User: The target is an HTH-like domain-containing protein from Pseudomonadota, possibly just one domain of it. Where does this antibody Fv sit on it?

Target: MAITTTLASIGEALEKSPRNGYVAELHLQVIKHHNALQNVTGKEFCEGLGIGTSFGTEFAKMKKIAPRLIQAGLDVDKL

Starting Fv: VH: EVQLVESGGGLVQPGGSLRLSCAASEFTIGKYVMSWVRQAPGKGLEWVSVILLGGGTYYADSVKGRFTISRDNSKNTLYLQMNSLRAEDTGVYYCARYTKSGIEYWGQGTLVTVSS VL: DIQMTQSPSSLSASVGDRVTITCQASQDISTDLNWYQQKPGKAPKLLIFDASKLQTGVPSRFSASGSGTDFTFTISSLQPEDIATYYCHQDKVLPSTFGQGTRLEIK

In silico complex, binder last:
């Protein structure tokens, strides 16, 4: 999945999320899309999505833990 | 229903400038990945430009340095500023919106003719 | 830039025929390839995304497959309303690129 369609998907999910669930949804979306985001830097992601670049560290963390969560049974299609 | 309506096409001389507009309805333009795609008469589709959620822009090599994609969220409108126009820029210009599935929403197109 | 080459450039087939169009990318694009239909005088319509997934509302006679550099689009039983030009489109790498198109005629 390309950066264009990935950001379109994430933007839509964030728009639908409750206001008090925005940050949680953002973390879940990085986990959901970790494969598509493998070659995307935290800076590129944050700038592409229009959020503060301070999330770059969390972006890297969520990409790192996602494979193990999936191996343990997380179904990303249900996110 | 999502709608995209392009305007601003017309006849222009080589070396001239033109600004295309795309009015969006049923969604907020700044929250989506927006694009321009063009098609020369009798020819195939050519991807032209994209603006990402954060305002980052990308261009086809054929238009880089001459065209600028932008948006005005207060008017819910996408723009394509076209400078230094050439005959090969002639075609129908489509406003487009990405979804997770690709370029799902397209306008009707506006014709740009670059001719002396 | 990634070049996309479609084959054939044009094609004539009868109603009920199986139609196959291929698309080749100049480099590996994984499954980041979409298929569009454009009828004369109309904007393109998205049919297939992620190389093989059918867009909502698209008839099941349309299908596609492939990954990497070689992709195939199939109409299992051609209908009169399928007269159109078909485009593949890679969106793996910006700037994204369309194939040159395949014009499909009936009869």
């Amino acid at each position: 999945m390309a950066i264009t369609t990935t950001l379109a998907s994430i933007g839509e999910a964030l728009e639908k999320s409750p206001r008090n669930g925005y940050v949680a949804e953002l973390h879940l979306q990085v986990i959901k899309h970790h494969n598509a985001l493998q070659n995307v830097t935290g800076k590129e992601f944050c700038e592409g999505l229009g959020i503060g670049t301070s999330f770059g560290t969390e972006f890297a963390k969520m990409k790192k833990i996602a494979p193990r969560l999936i191996q343990a049974g997380l179904d990303v299609d249900k996110l | 229903e999502v709608q995209l309506v392009e305007s601003g096409g017309g006849l222009v001389q080589p070396g001239g400038s033109l600004r295309l507009s795309c009015a969006a309805s049923e969604f907020t333009i700044g929250k989506y990945v927006m694009s321009w795609v063009r098609q020369a008469p009798g020819k195939g589709l050519e991807w032209v430009s994209v603006i990402l959620l954060g305002g980052g822009t990308y261009y086809a090599d054929s238009v880089k340095g001459r065209f600028t994609i932008s948006r005005d969220n207060s008017k819910n409108t996408l723009y394509l500023q076209m400078n230094s126009l050439r005959a090969e820029d002639t075609g129908v210009y489509y406003c487009a919106r990405y979804t997770k599935s690709g370029i799902e929403y397209w306008g009707q197109g506006t014709l740009v003719t670059v001719s002396s | 830039d990634i070049q996309m080459t479609q084959s054939p450039s044009s094609l004539s087939a009868s109603v009920g025929d199986r139609v196959t169009i291929t698309c080749q990318a100049s480099q590996d694009i994984s499954t980041d390839l979409n298929w569009y239909q454009q009828k004369p005088g109309k904007a393109p319509k998205l049919l297939i995304f992620d190389a093989s997934k059918l867009q909502t509302g698209v008839p099941s006679r349309f299908s596609a497959s492939g990954s990497g550099t070689d992709f195939t689009f199939t109409i299992s039983s051609l209908q009169p309303e399928d007269i159109a030009t078909y485009y593949c489109h890679q969106d793996k790498v910006l700037p994204s690129t369309f194939g040159q198109g395949t014009r499909l005629e009936i009869k």

Reply: The site spans Met1 and Ala2, the helical stretch from Ile3 to Glu15, and a second patch where helical Glu47, Gly48 and Leu49 lead into a loop at Gly50. Binder residues carry a VH or VL label and are numbered sequentially along each chain. All structures and outcomes here are computed, with no experimental check.

User: What does VH p.Leu53Gln do?

Reply: In CDR-H2, VH Leu53 rests against target Leu49 and forms a backbone hydrogen bond with Gly48. The swap is expected to enhance affinity, and this variant becomes the current lead. Glutamine keeps both interactions while also touching target Leu7 and hydrogen bonding to its backbone. Its amide probably helps by reaching a polar partner that leucine cannot use.

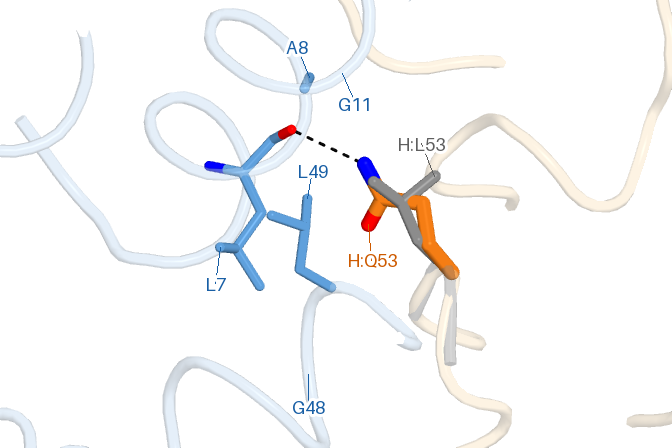
VH p.Leu53Gln near target Leu7, Gly48 and Leu49, with the old side chain gray, the new one orange and the target blue. These views use one predicted model apiece and draw its polar contacts as dashes; a bond that most other predictions lack is treated as absent in the text.

User: And VH p.Tyr32Lys, in CDR-H1?

Reply: VH Tyr32 only grazes target Glu12 and Glu15. The predicted effect is positive, so the swap joins the current lead. Lysine forms a salt bridge with Glu15, and VL Leu94 picks up a contact with target Ile3. A flexible, positively charged side chain likely suits this acidic face better than an aromatic ring.

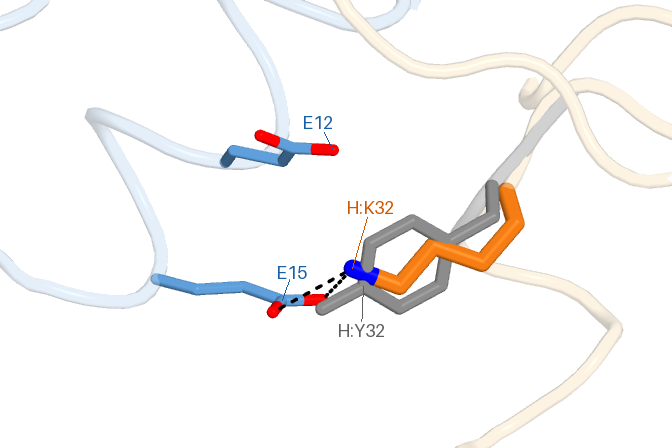
VH p.Tyr32Lys beside target Glu12 and Glu15.

User: How does VH p.Tyr98Trp fare?

Reply: VH Tyr98, in CDR-H3, lies against target Thr4 and Thr5. Predicted affinity stays about level, and the current lead keeps tyrosine. Tryptophan covers the same threonines, suggesting that either ring serves. Nearby, VL Asp91 trades its hydrogen bond to target Thr4 for contact with Thr5, VL Lys92 gains a backbone hydrogen bond with target Ala2, and VL Leu94 leaves target Ile3.

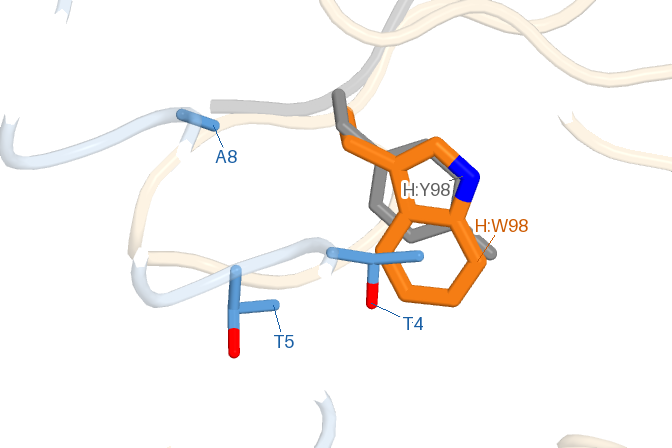
VH p.Tyr98Trp with target Thr4, Thr5 and Ala8.

User: What about VH p.Gln53His?

Reply: VH Gln53 hydrogen bonds to the backbones of target Leu7 and Gly48 and nestles against Leu7 and Leu49. Histidine brings a large predicted loss, so glutamine stays. The ring touches Leu49 and bonds to its backbone, but the links to Leu7 and Gly48 disappear. Although VH Leu52 gains contact with target Thr4 and Leu7, the stiffer histidine seems unable to bridge the two patches as glutamine does.

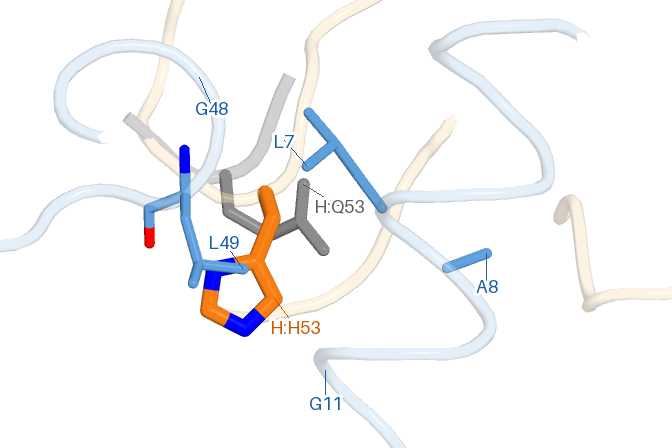
VH p.Gln53His among target Leu7, Gly48 and Leu49.

User: What happens next door with VH p.Gly54Ala?

Reply: VH Gly54 makes a backbone hydrogen bond with target Gly48. This swap is expected to reduce affinity sharply and is dropped. Alanine preserves the bond and adds contact with target Glu47 and Gly48, so the contacts do not explain the result. The loop may need a backbone shape or a close approach that only glycine allows.

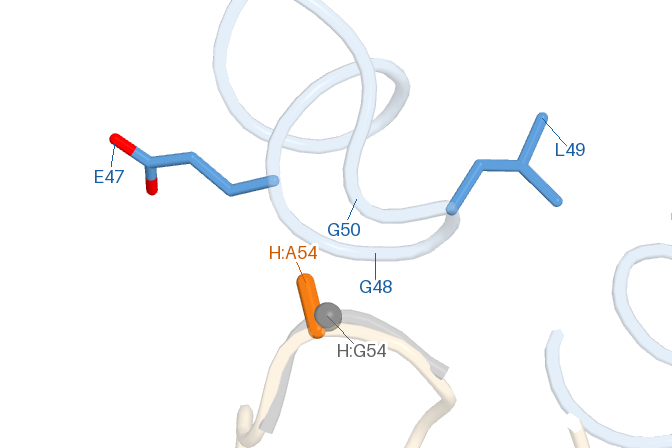
VH p.Gly54Ala next to target residues Glu47 through Gly50.

User: Does VL p.Ser30Gly change anything?

Reply: VL Ser30, in CDR-L1, has no lasting contact with the target. The predicted effect is neutral, and serine remains. Glycine makes no steady contact either, which probably explains the indifference. The contact between VL Leu94 and target Ile3 vanishes at no evident cost.

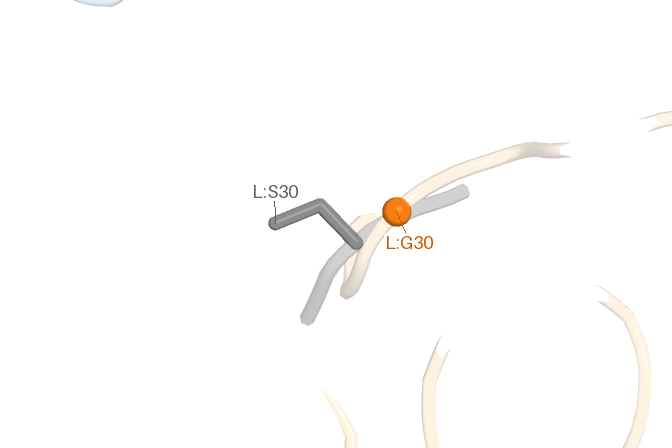
VL p.Ser30Gly, with no target residue close enough to draw.

User: How about VH p.Gly54Leu?

Reply: This replaces the glycine whose backbone bonds to target Gly48. The predicted effect is strongly negative, leaving the current lead unchanged. No reliable binding arrangement emerges, so there are no new contacts to interpret. If even alanine is poorly tolerated, leucine plausibly runs into the same constraint with more bulk.

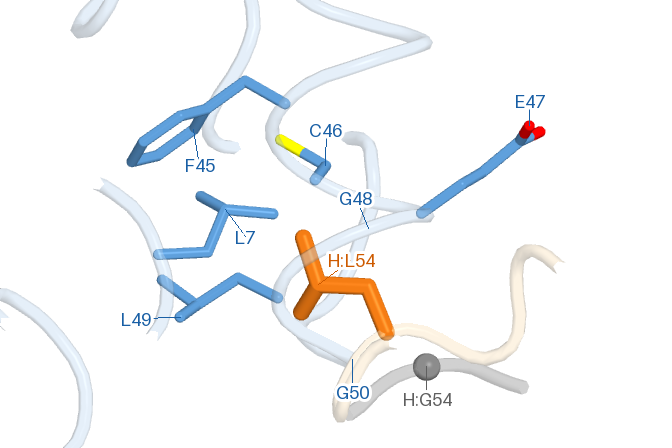
VH p.Gly54Leu laid onto the earlier design's pose, near target Leu7 and Phe45 through Gly50.

User: What follows from VH p.Tyr98Asp?

Reply: The ring of VH Tyr98 covers target Thr4 and Thr5. Exchanging it for aspartate gives a large predicted loss, and the variant is set aside. The Fv settles into a different pose, with aspartate just brushing Thr4. A short, charged side chain probably cannot replace the broad surface that the ring offers the helix.

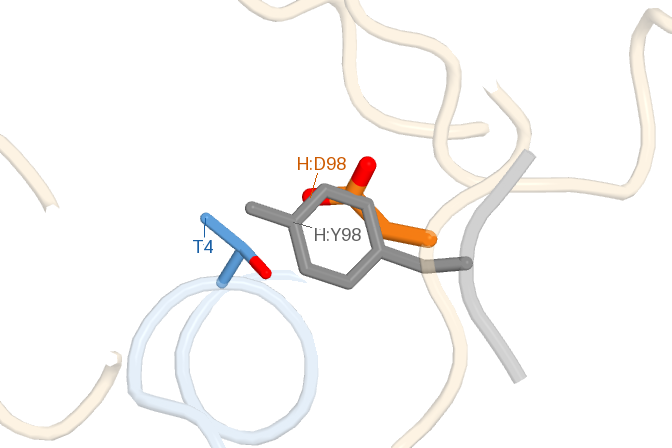
VH p.Tyr98Asp by target Thr4, with the old binder laid onto the new pose.

User: And VH p.Gly54Arg?

Reply: The starting point is again glycine's backbone bond to target Gly48. Arginine is expected to reduce affinity greatly, so it is not kept. The complex cannot be placed with confidence. Target Glu47 might look like a charge partner, but any attraction appears outweighed by the cost of giving up glycine.

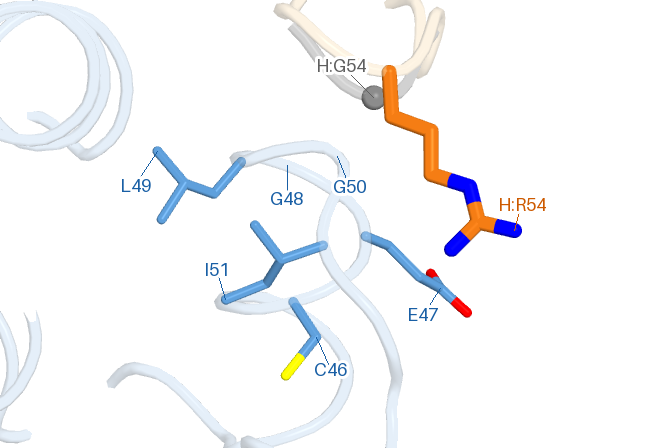
VH p.Gly54Arg with target residues Cys46 through Ile51.

User: What is the effect of VL p.Lys92Tyr?

Reply: VL Lys92, in CDR-L3, shares a backbone hydrogen bond with target Met1. There is no clear predicted gain or loss, and the current lead retains lysine. Tyrosine only skims Met1 and Ala2, while VL Asp91 gains a backbone bond with target Ala2 and VL Leu94 loses target Ile3. One backbone bond may simply compensate for the other.

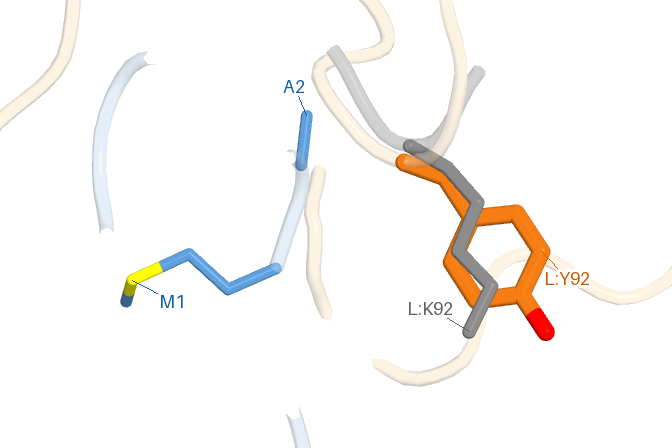
VL p.Lys92Tyr alongside target Met1 and Ala2.

User: And its neighbor, VL p.Asp91Pro?

Reply: VL Asp91 hydrogen bonds to target Thr4. The predicted effect is negative, so aspartate stays. Proline leans on target Thr5, and VL Val93 gains contact with target Met1, but the Thr4 bond is gone. The VH Trp98 variant loses that bond without a net penalty, so proline's restriction of the loop backbone may also contribute.

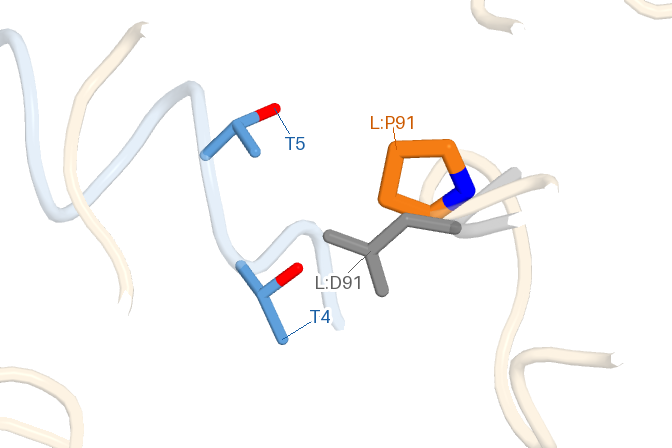
VL p.Asp91Pro near target Thr4 and Thr5.

User: Where does VH p.Lys100Arg come out?

Reply: VH Lys100, in CDR-H3, sits against target Ser9. Affinity is expected to be much the same, and lysine is retained. Arginine makes the same contact and finds no acidic partner, so the two long, basic side chains look interchangeable here.

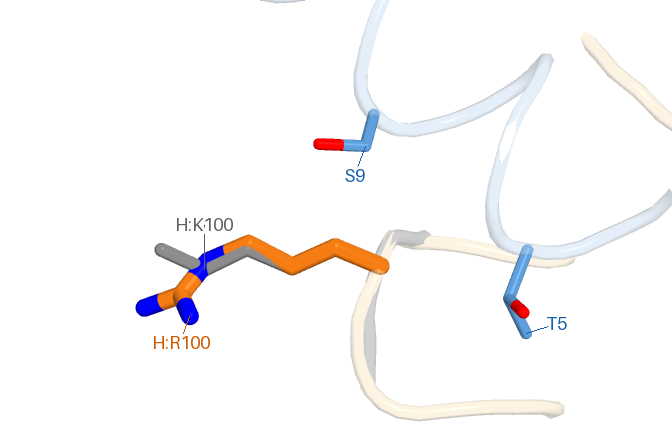
VH p.Lys100Arg with target Thr5 and Ser9.

User: What does VH p.Tyr98Ser give?

Reply: This removes the ring lying on target Thr4 and Thr5. A large predicted loss follows, and tyrosine stays. Serine hardly reaches target Ala8, while VL Asp91 loses its bond to target Thr4 and VL Leu94 leaves target Ile3. New contacts, VH Leu52 with target Thr4 and VH Thr99 with target Glu12, apparently do not compensate. Since serine is uncharged, missing aromatic bulk is the likeliest explanation it shares with aspartate.

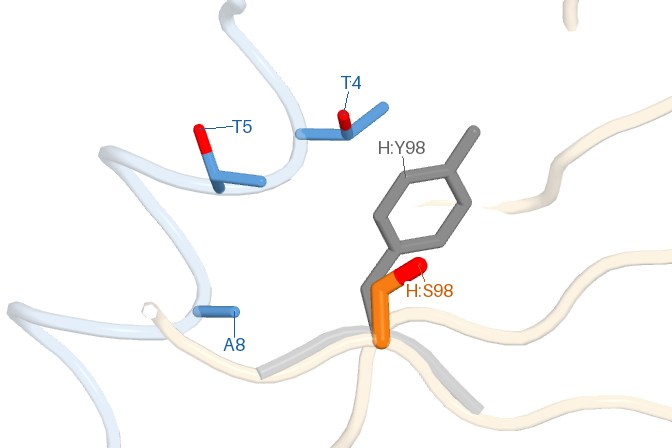
VH p.Tyr98Ser beside target Thr4, Thr5 and Ala8.

User: How does VH p.Gly56Pro compare?

Reply: VH Gly56, in CDR-H2, makes no consistent target contact. Here the result is a predicted gain, and proline enters the current lead. Its ring settles against target Glu47 and Gly48. That added surface probably helps, and proline may also stiffen the loop in a shape that fits this helix end.

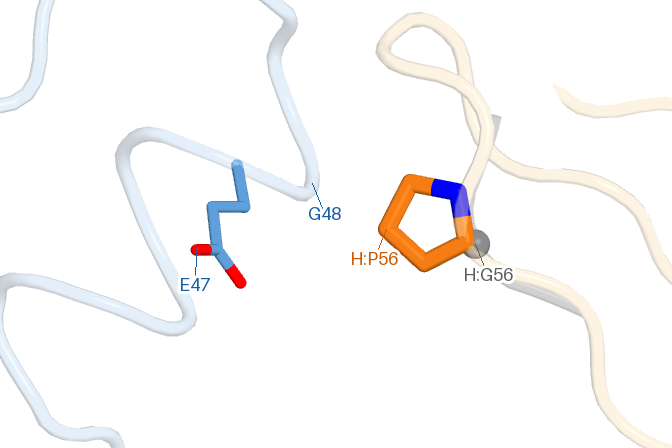
VH p.Gly56Pro at target Glu47 and Gly48.

User: With that in place, what about VH p.Gly54Tyr?

Reply: VH Gly54 still supplies its backbone bond to target Gly48. Tyrosine has a strongly negative predicted effect and is not carried forward. It contacts target Gly50 instead of bonding to Gly48. VH Leu52 gains contact with target Ile3, but VH Arg97 loses a salt bridge with target Glu12. Small, branched, charged and aromatic replacements all fare poorly, which points to a need for glycine itself.

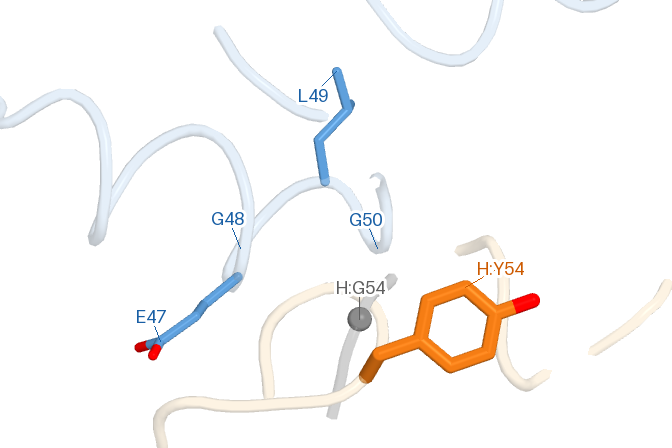
VH p.Gly54Tyr near target residues Glu47 through Gly50.

User: And VL p.Asp32Asn?

Reply: VL Asp32, in CDR-L1, touches target Met1 and hydrogen bonds to its backbone. Predicted affinity is essentially unchanged, so aspartate remains. Asparagine keeps both interactions and adds a bond to the backbone of target Ala2, while VH Tyr98 loses contact with target Thr5. Hydrogen bonding seems to matter more here than negative charge.

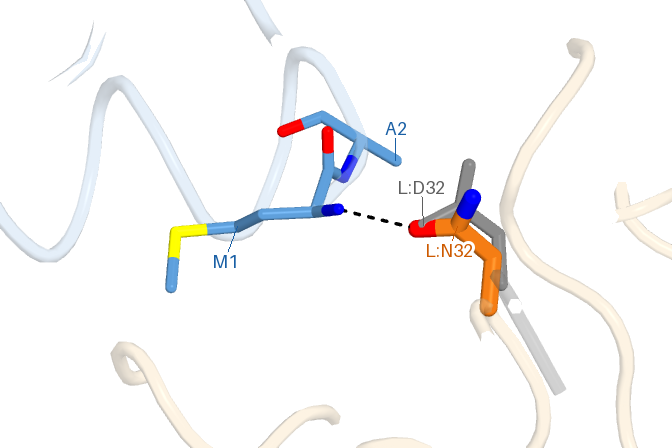
VL p.Asp32Asn with target Met1 and Ala2.

User: Which design is best overall?

Reply: The one combining VH p.Leu53Gln, p.Tyr32Lys and p.Gly56Pro, with VL unchanged. It shows a large predicted gain over the start, and its interface is modelled with confidence.

Final Fv: VH: EVQLVESGGGLVQPGGSLRLSCAASEFTIGKKVMSWVRQAPGKGLEWVSVILQGGPTYYADSVKGRFTISRDNSKNTLYLQMNSLRAEDTGVYYCARYTKSGIEYWGQGTLVTVSS VL: DIQMTQSPSSLSASVGDRVTITCQASQDISTDLNWYQQKPGKAPKLLIFDASKLQTGVPSRFSASGSGTDFTFTISSLQPEDIATYYCHQDKVLPSTFGQGTRLEIK

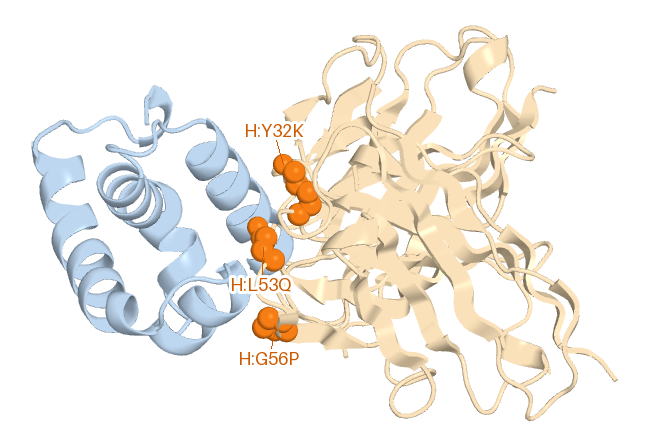
The final complex, with the target pale blue, the binder pale orange and the side chains that differ from the start as orange spheres.

User: So what does this target want from a binder?

Reply: The predictions favor a CDR-H2 that fits closely around target Gly48: glutamine at VH 53 to bridge to the Leu7 backbone, glycine at VH 54, and proline at VH 56 against Glu47 and Gly48.

Along the first helix, they favor a large aromatic residue at VH 98 over target Thr4 and Thr5, and positive charge facing the glutamates, with VH Lys32 pairing with Glu15 and VH Arg97 with Glu12. VH Val33, VH Val50 and VL Leu94 add nonpolar contact around target Thr4, though no swap probes them. Short polar side chains suit the start of the target chain: aspartate at VL 91 for Thr4, and aspartate or asparagine at VL 32 for Met1. VL 30, VL 92 and VH 100 tolerate the swaps tried.

The predictions argue against replacing VH Gly54, and against histidine at VH 53, small polar residues at VH 98 and proline at VL 91. Extra contacts alone do not ensure a predicted gain, especially where they may disturb the shape of a loop.